# Mutating a minibinder against an ArsR-type helix-turn-helix protein

The target is an HTH arsR-type domain-containing protein from Gemmatimonadota.

Target sequence: MPNTHLVRAIEPAALARAADIIKLLGHAERLKIVEVLENNAATVTEIQDALDLPQAIVSQHLAKMRGCDIVAARRDGNHVYYRIVEPKVHHILNCIRHCDT

Starting binder: SYIELFDAEVLSEDENVPEAIREVARKMREGGDREEARRLLEEYAKSDDPQIRKNAEEYLALLDAQ

Computed backbone of the complex, before any changes:
Amino acid sequence: MPNTHLVRAIEPAALARAADIIKLLGHAERLKIVEVLENNAATVTEIQDALDLPQAIVSQHLAKMRGCDIVAARRDGNHVYYRIVEPKVHHILNCIRHCDT
Amino acid sequence: SYIELFDAEVLSEDENVPEAIREVARKMREGGDREEARRLLEEYAKSDDPQIRKNAEEYLALLDAQ
Repeated sequence: MPNTHLVRAIEPAALARAADIIKLLGHAERLKIVEVLENNAATVTEIQDALDLPQAIVSQHLAKMRGCDIVAARRDGNHVYYRIVEPKVHHILNCIRHCDT
Repeated sequence: SYIELFDAEVLSEDENVPEAIREVARKMREGGDREEARRLLEEYAKSDDPQIRKNAEEYLALLDAQ
């Protein structure tokens, strides 16, 4: 029996998904947004205030991340709250925190 | 797609988003395209209300940067 550990590959769908996530989070402002959302859902206004970014820019980043299923939007009354729904984001943030640059 | 850059479904229902922008988003949900969104934002950028102008100009800059 060949050594399956040496030939075991990531499933193609999982690899494609990971590539999409990495491509989208390869943007400093999007990383900052997911850092804001890490422990709490937030409105676009709360994210704007935390990062000192124009609403249009924050909304564009959130739209891209929602389209990739990295974040979700939930309406609560008259407000929309965003939260992270992709577990890999938490792992990426932890990796960044522990990376010795 | 305009959904990636301008999430009409979410923007149209969020009161944290200025009313002018929510109106543009509603038009996009009704079948408008990117050029219609740009035209509406250009109209709002001529508003007498400084906050409406500022909001419209911010969104226009994003559409034009694409």

All structures and binding outcomes here were computed, not measured.

## 1. D7Q

With D7Q present, the binder's predicted hold loosened sharply. Binder loop residue D7 had packed against target A63 and formed a salt bridge with R66. The variant gave no reliable pose, suggesting that a neutral amide could not replace that charge.

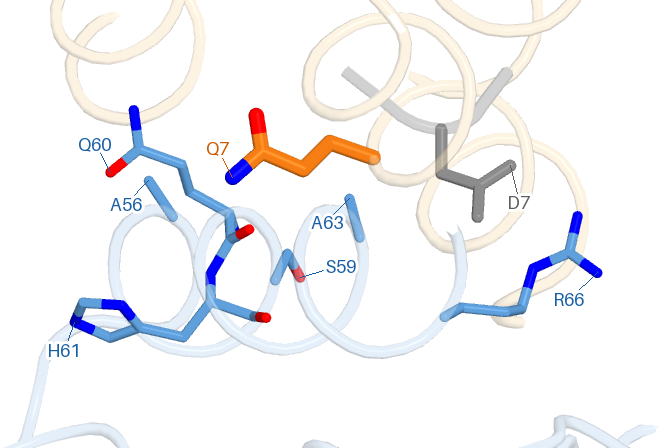
D7Q overlaid on the earlier pose, with the old side chain gray, the new one orange and target residues, including A63 and R66, blue. The close-ups each come from a single predicted structure, whose polar contacts are dashed; the text counts only contacts that most of the models share.

## 2. D14E

The D14E variant looked like a far worse binder than the baseline in the prediction. Loop residue D14 had lain against target V80 and hydrogen-bonded to its backbone. Glutamate kept the charge but could not be confidently docked, so reach probably mattered.

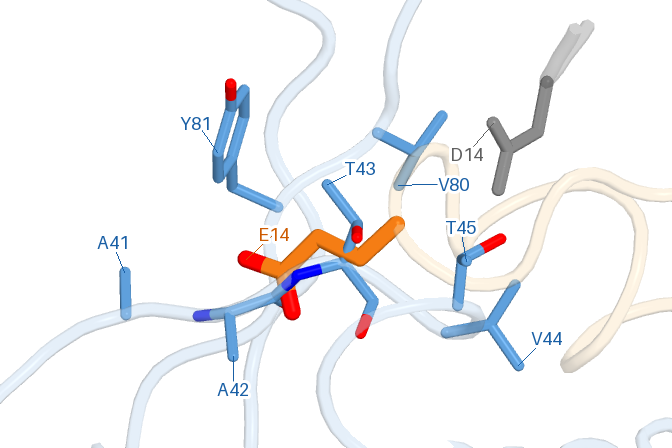
D14E overlaid on the earlier pose near target V80 and Y81.

## 3. E58L

Predicted engagement by the E58L variant waned steeply. E58, in the binder's fourth helix, had rested on target P54. Leucine might seem a natural partner for proline, but no dependable pose emerged, hinting that the carboxylate contributed something beyond packing.

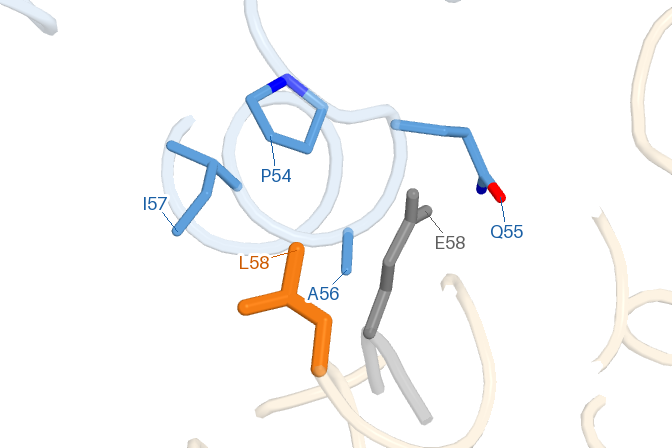
E58L beside target P54, Q55 and A56.

## 4. V17I and G32A

With V17I and G32A, the modelled hold tightened, and this became the baseline. Loop residue V17 had only grazed target Q55, whereas the larger isoleucine packed against it, as did binder P18 and Y59. Hydrogen bonds from binder N16 to target Q55 and binder Y59 to target S59 disappeared. Position 32 stayed off the interface, so packing around Q55 was the likelier cause, though neither mutation was tested alone.

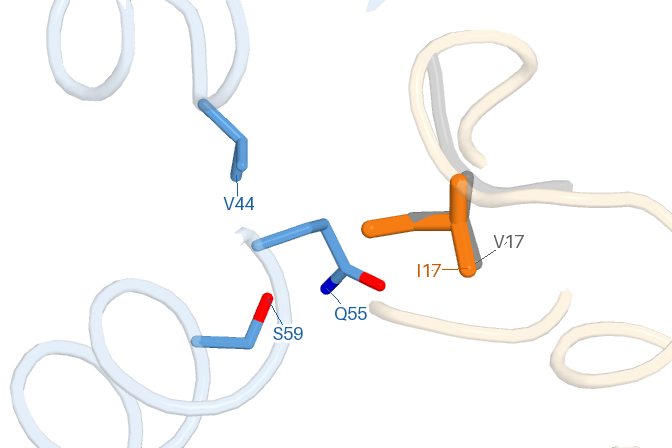
V17I near target V44, Q55 and S59.

## 5. E4R and Y59F

The E4R and Y59F variant was predicted to bind far worse than the baseline. In the binder's fourth helix, Y59 had hydrogen-bonded to target Q55; phenylalanine, lacking the hydroxyl, kept only the packing on A56. Binder R4 reached the backbone of target A63, and binder D7 gained hydrogen bonds, but other contacts slipped. Either mutation could have been responsible.

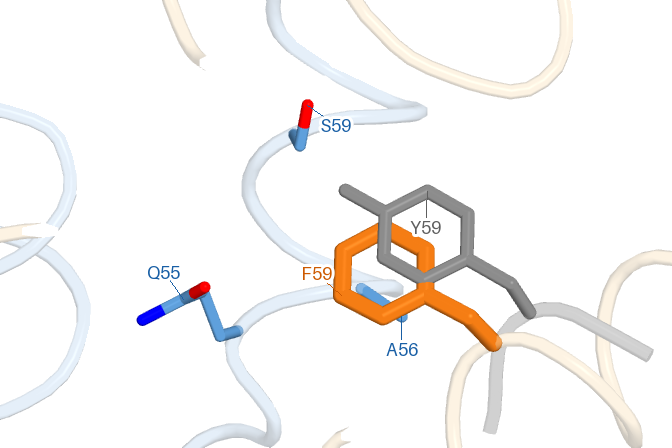
Y59F beside target Q55, A56 and S59.

## 6. V10A

Computed engagement intensified with V10A, which was carried forward. In the binder's first helix, valine had touched target R66, A73 and V80; alanine sat against V80 and Y82. Binder D7 gained hydrogen bonds to target S59 and Y82, although some contacts went, including binder E13's salt bridge with target R75. The smaller side chain probably let this segment settle closer.

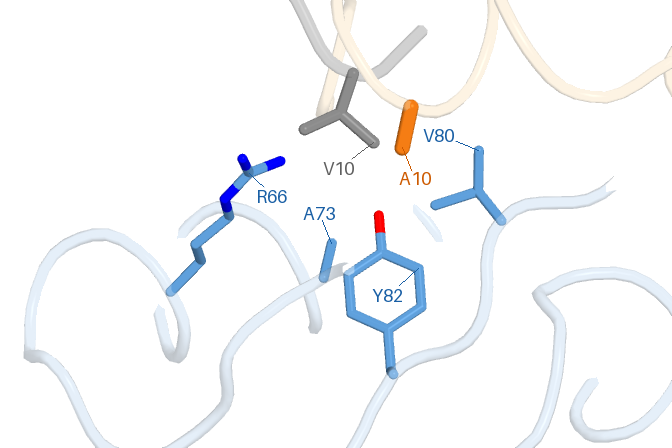
V10A among target R66, A73, V80 and Y82.

## 7. I3P and F6M

With I3P and F6M, the predicted hold tightened, and both were kept. Binder position 3 made no lasting contact before or after, and M6 merely brushed target S59, Q60 and A63, where F6 had packed on S59. The contacts did not explain the gain.

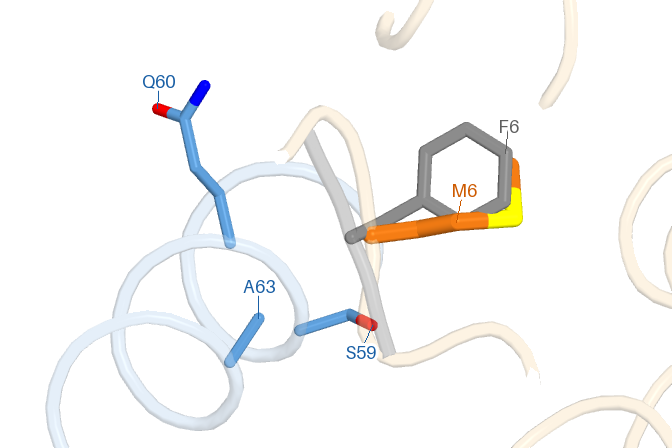
F6M near target S59, Q60 and A63.

## 8. D7M and E13D

The D7M and E13D variant looked far worse than the baseline in the model, with no credible pose. Methionine could supply neither D7's salt bridge to target R66 nor its hydrogen bond to Y82. That echoed D7Q, although shortening binder E13, which had leaned on target R75, may have contributed.

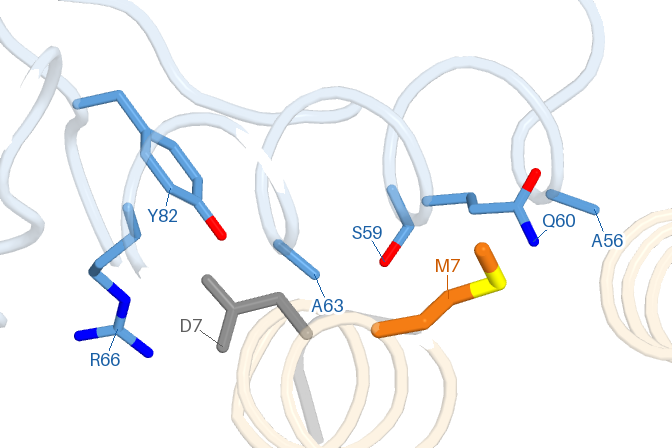
D7M overlaid on the earlier pose near target S59, R66 and Y82.

## 9. N16G and D33S

Predicted engagement intensified with N16G and D33S, giving a new baseline. Binder N16 had hydrogen-bonded to target H79, while glycine only skimmed T45, N78 and H79. Position 33 stayed clear of the target. Glycine may have eased the loop's conformation, but no new contact explained the result.

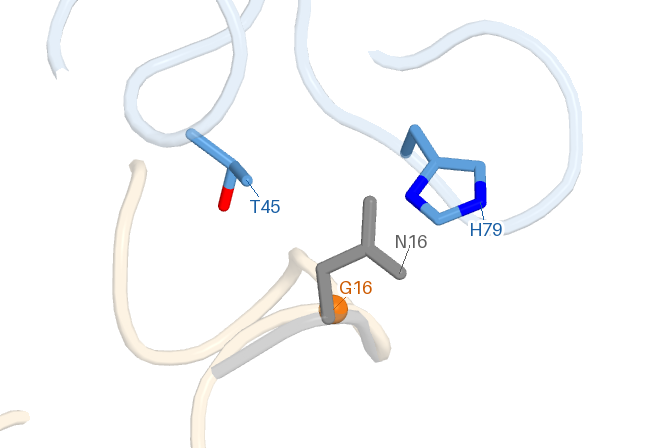
N16G beside target T45 and H79.

## 10. A10K

With A10K, the predicted hold loosened drastically, and no pose was convincing. Alanine had fitted against target V80 and Y82. Lysine probably crowded that spot while bringing positive charge near target R66 and R75.

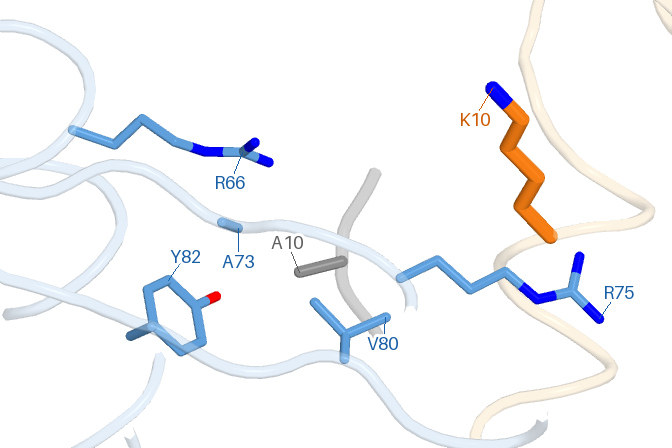
A10K overlaid on the earlier pose among target R66, R75, V80 and Y82.

## 11. L11M and E58F

The L11M and E58F variant was computed to be a far worse binder and could not be placed reliably. Binder L11 had packed on target S59, and E58 by now hydrogen-bonded to the backbone of target Q55 and A56. A carboxylate suits the exposed amides at a helix's start, which could explain both this result and E58L, though L11M was not tested separately.

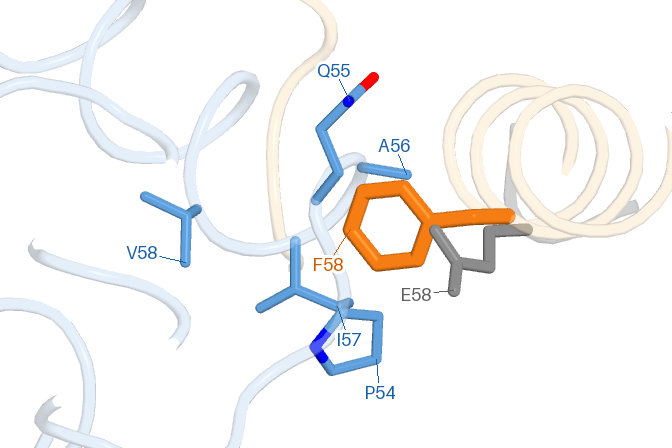
E58F overlaid on the earlier pose near target P54, Q55 and A56.

## 12. G16L

Modelled engagement waned sharply with G16L, leaving no trustworthy pose. Glycine had sat lightly beside target T45, N78 and H79. Since asparagine had been accommodated there, this polar corner seemed to reject hydrophobic bulk specifically.

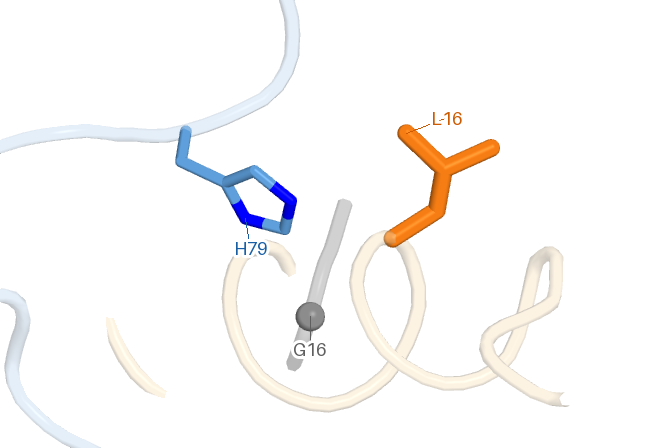
G16L overlaid on the earlier pose beside target H79.

## 13. G16S and N55T

With G16S and N55T, the predicted hold stayed about the same, and the baseline was retained. Binder S16 added a hydrogen bond to target T45, and binder T55 packed on target Q55, which asparagine had scarcely reached. These extra contacts brought no evident benefit.

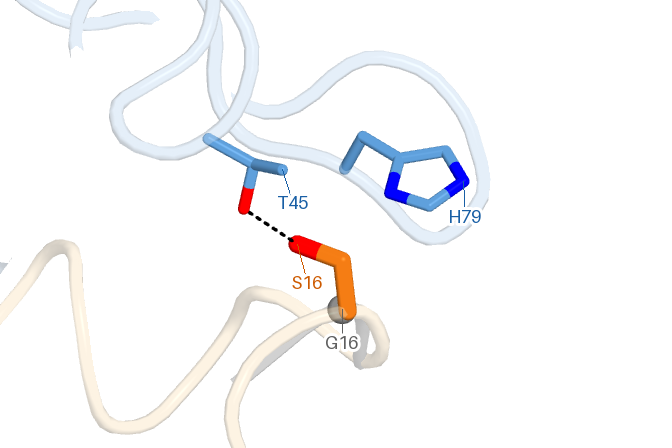
G16S beside target T45 and H79.

## 14. Y59W

The Y59W variant looked far worse than the baseline in the prediction. Tryptophan still hydrogen-bonded to target Q55, but its packing shifted from Q55 and A56 to A56 and S59, and binder E58 lost its bond to the A56 backbone. The larger ring may have disturbed its neighbour's fit.

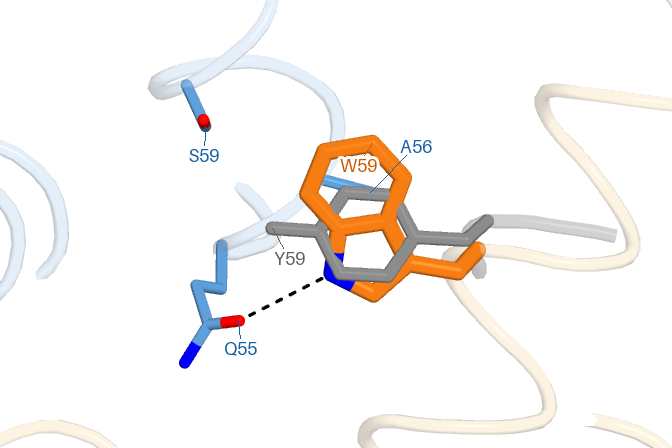
Y59W beside target Q55, A56 and S59.

## 15. L11H and L62S

Predicted engagement fell away steeply with L11H and L62S, and no pose was dependable. Binder L11 had covered target S59, while L62, in the fourth helix, had covered A56 and Q60. Polar replacements probably spoiled this packing, though their effects could not be separated.

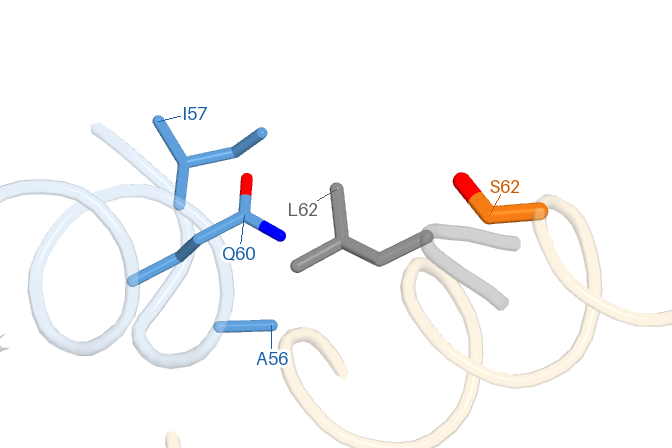
L62S overlaid on the earlier pose near target A56, I57 and Q60.

## 16. E9Q and E13H

With E9Q and E13H, the computed hold loosened greatly, without a reliable pose. In the binder's first helix, E9 had formed a salt bridge with target R66, while E13 lay loosely near R75. Removing both acids probably left those arginines poorly matched.

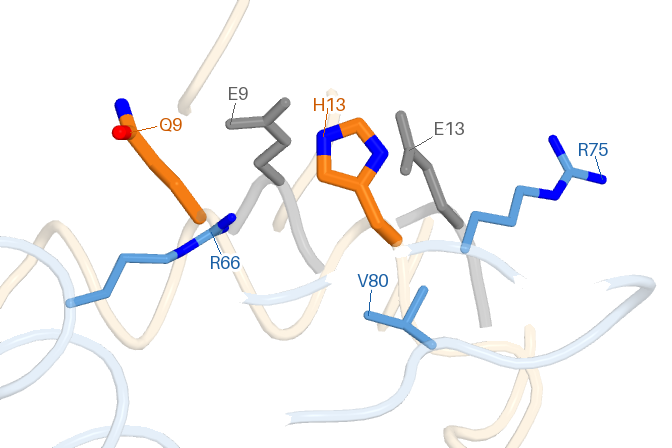
E9Q and E13H overlaid on the earlier pose near target R66, R75 and V80.

## 17. M6Q and P18Y

The M6Q and P18Y variant was predicted to bind far worse and found no convincing pose. Binder M6 had only grazed target S59, Q60 and A63, and P18 only Q55. Such light contacts explained little; replacing proline may have altered the loop.

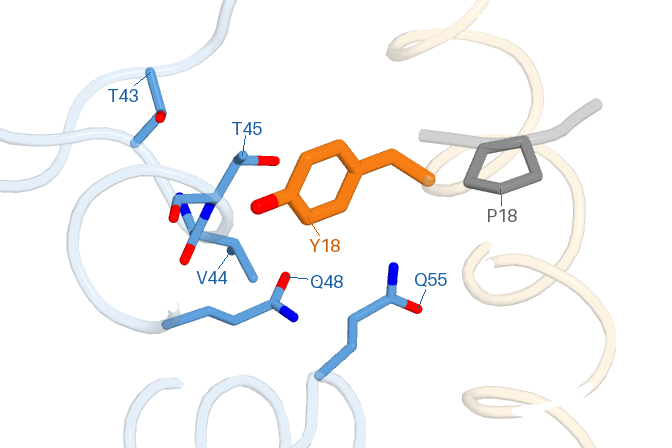
P18Y overlaid on the earlier pose near target V44, T45 and Q55.

## 18. E4Q and D7M

Predicted engagement by the E4Q and D7M variant waned sharply, with no secure pose. Binder E4 had touched target A63 and made a backbone hydrogen bond with Q60, which glutamine could in principle retain. Losing D7's bonds to target R66 and Y82 was the likelier cause.

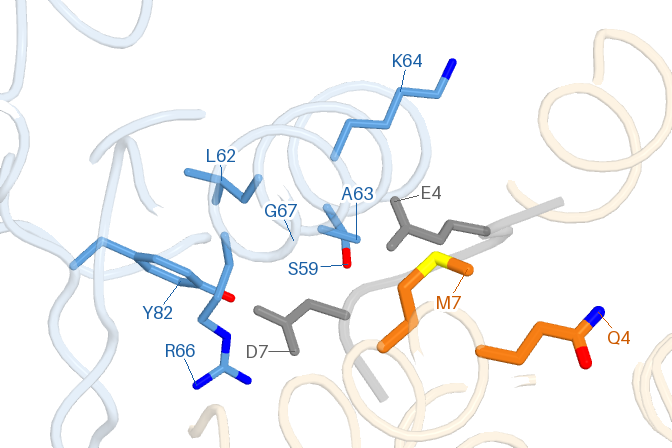
E4Q and D7M overlaid on the earlier pose near target A63, R66 and Y82.

## The resulting design

The best design was variant 9, carrying I3P, F6M, V10A, N16G, V17I, G32A and D33S. It was predicted to bind far better than the starting binder, with a confidently modelled interface.

Final binder: SYPELMDAEALSEDEGIPEAIREVARKMREGASREEARRLLEEYAKSDDPQIRKNAEEYLALLDAQ

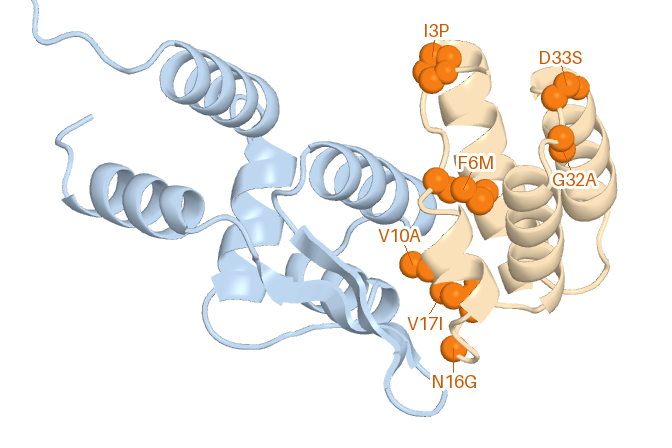
The final complex, with the target pale blue, the binder pale orange and changed side chains as orange spheres.

## What the target wants

The predictions favored well-placed acids on the binder: D7 against target R66 and Y82, D14 against H79 and V80, and E58 against the backbone of Q55 and A56. Binder E9 also paired with target R66, though it was never mutated alone, and binder E15 made a backbone bond with target N78.

Around these, the models preferred alanine at binder position 10, against target V80 and Y82, and glycine or a small polar residue at 16. They also favored tyrosine at 59 and isoleucine at 17, by target Q55, and leucines at 11 and 62 along the same target helix, although the evidence for 11, 17 and 62 came from paired mutations.

The predictions argued against neutralizing those acids, lengthening D14, or putting lysine at binder position 10, leucine at 16 or tryptophan at 59.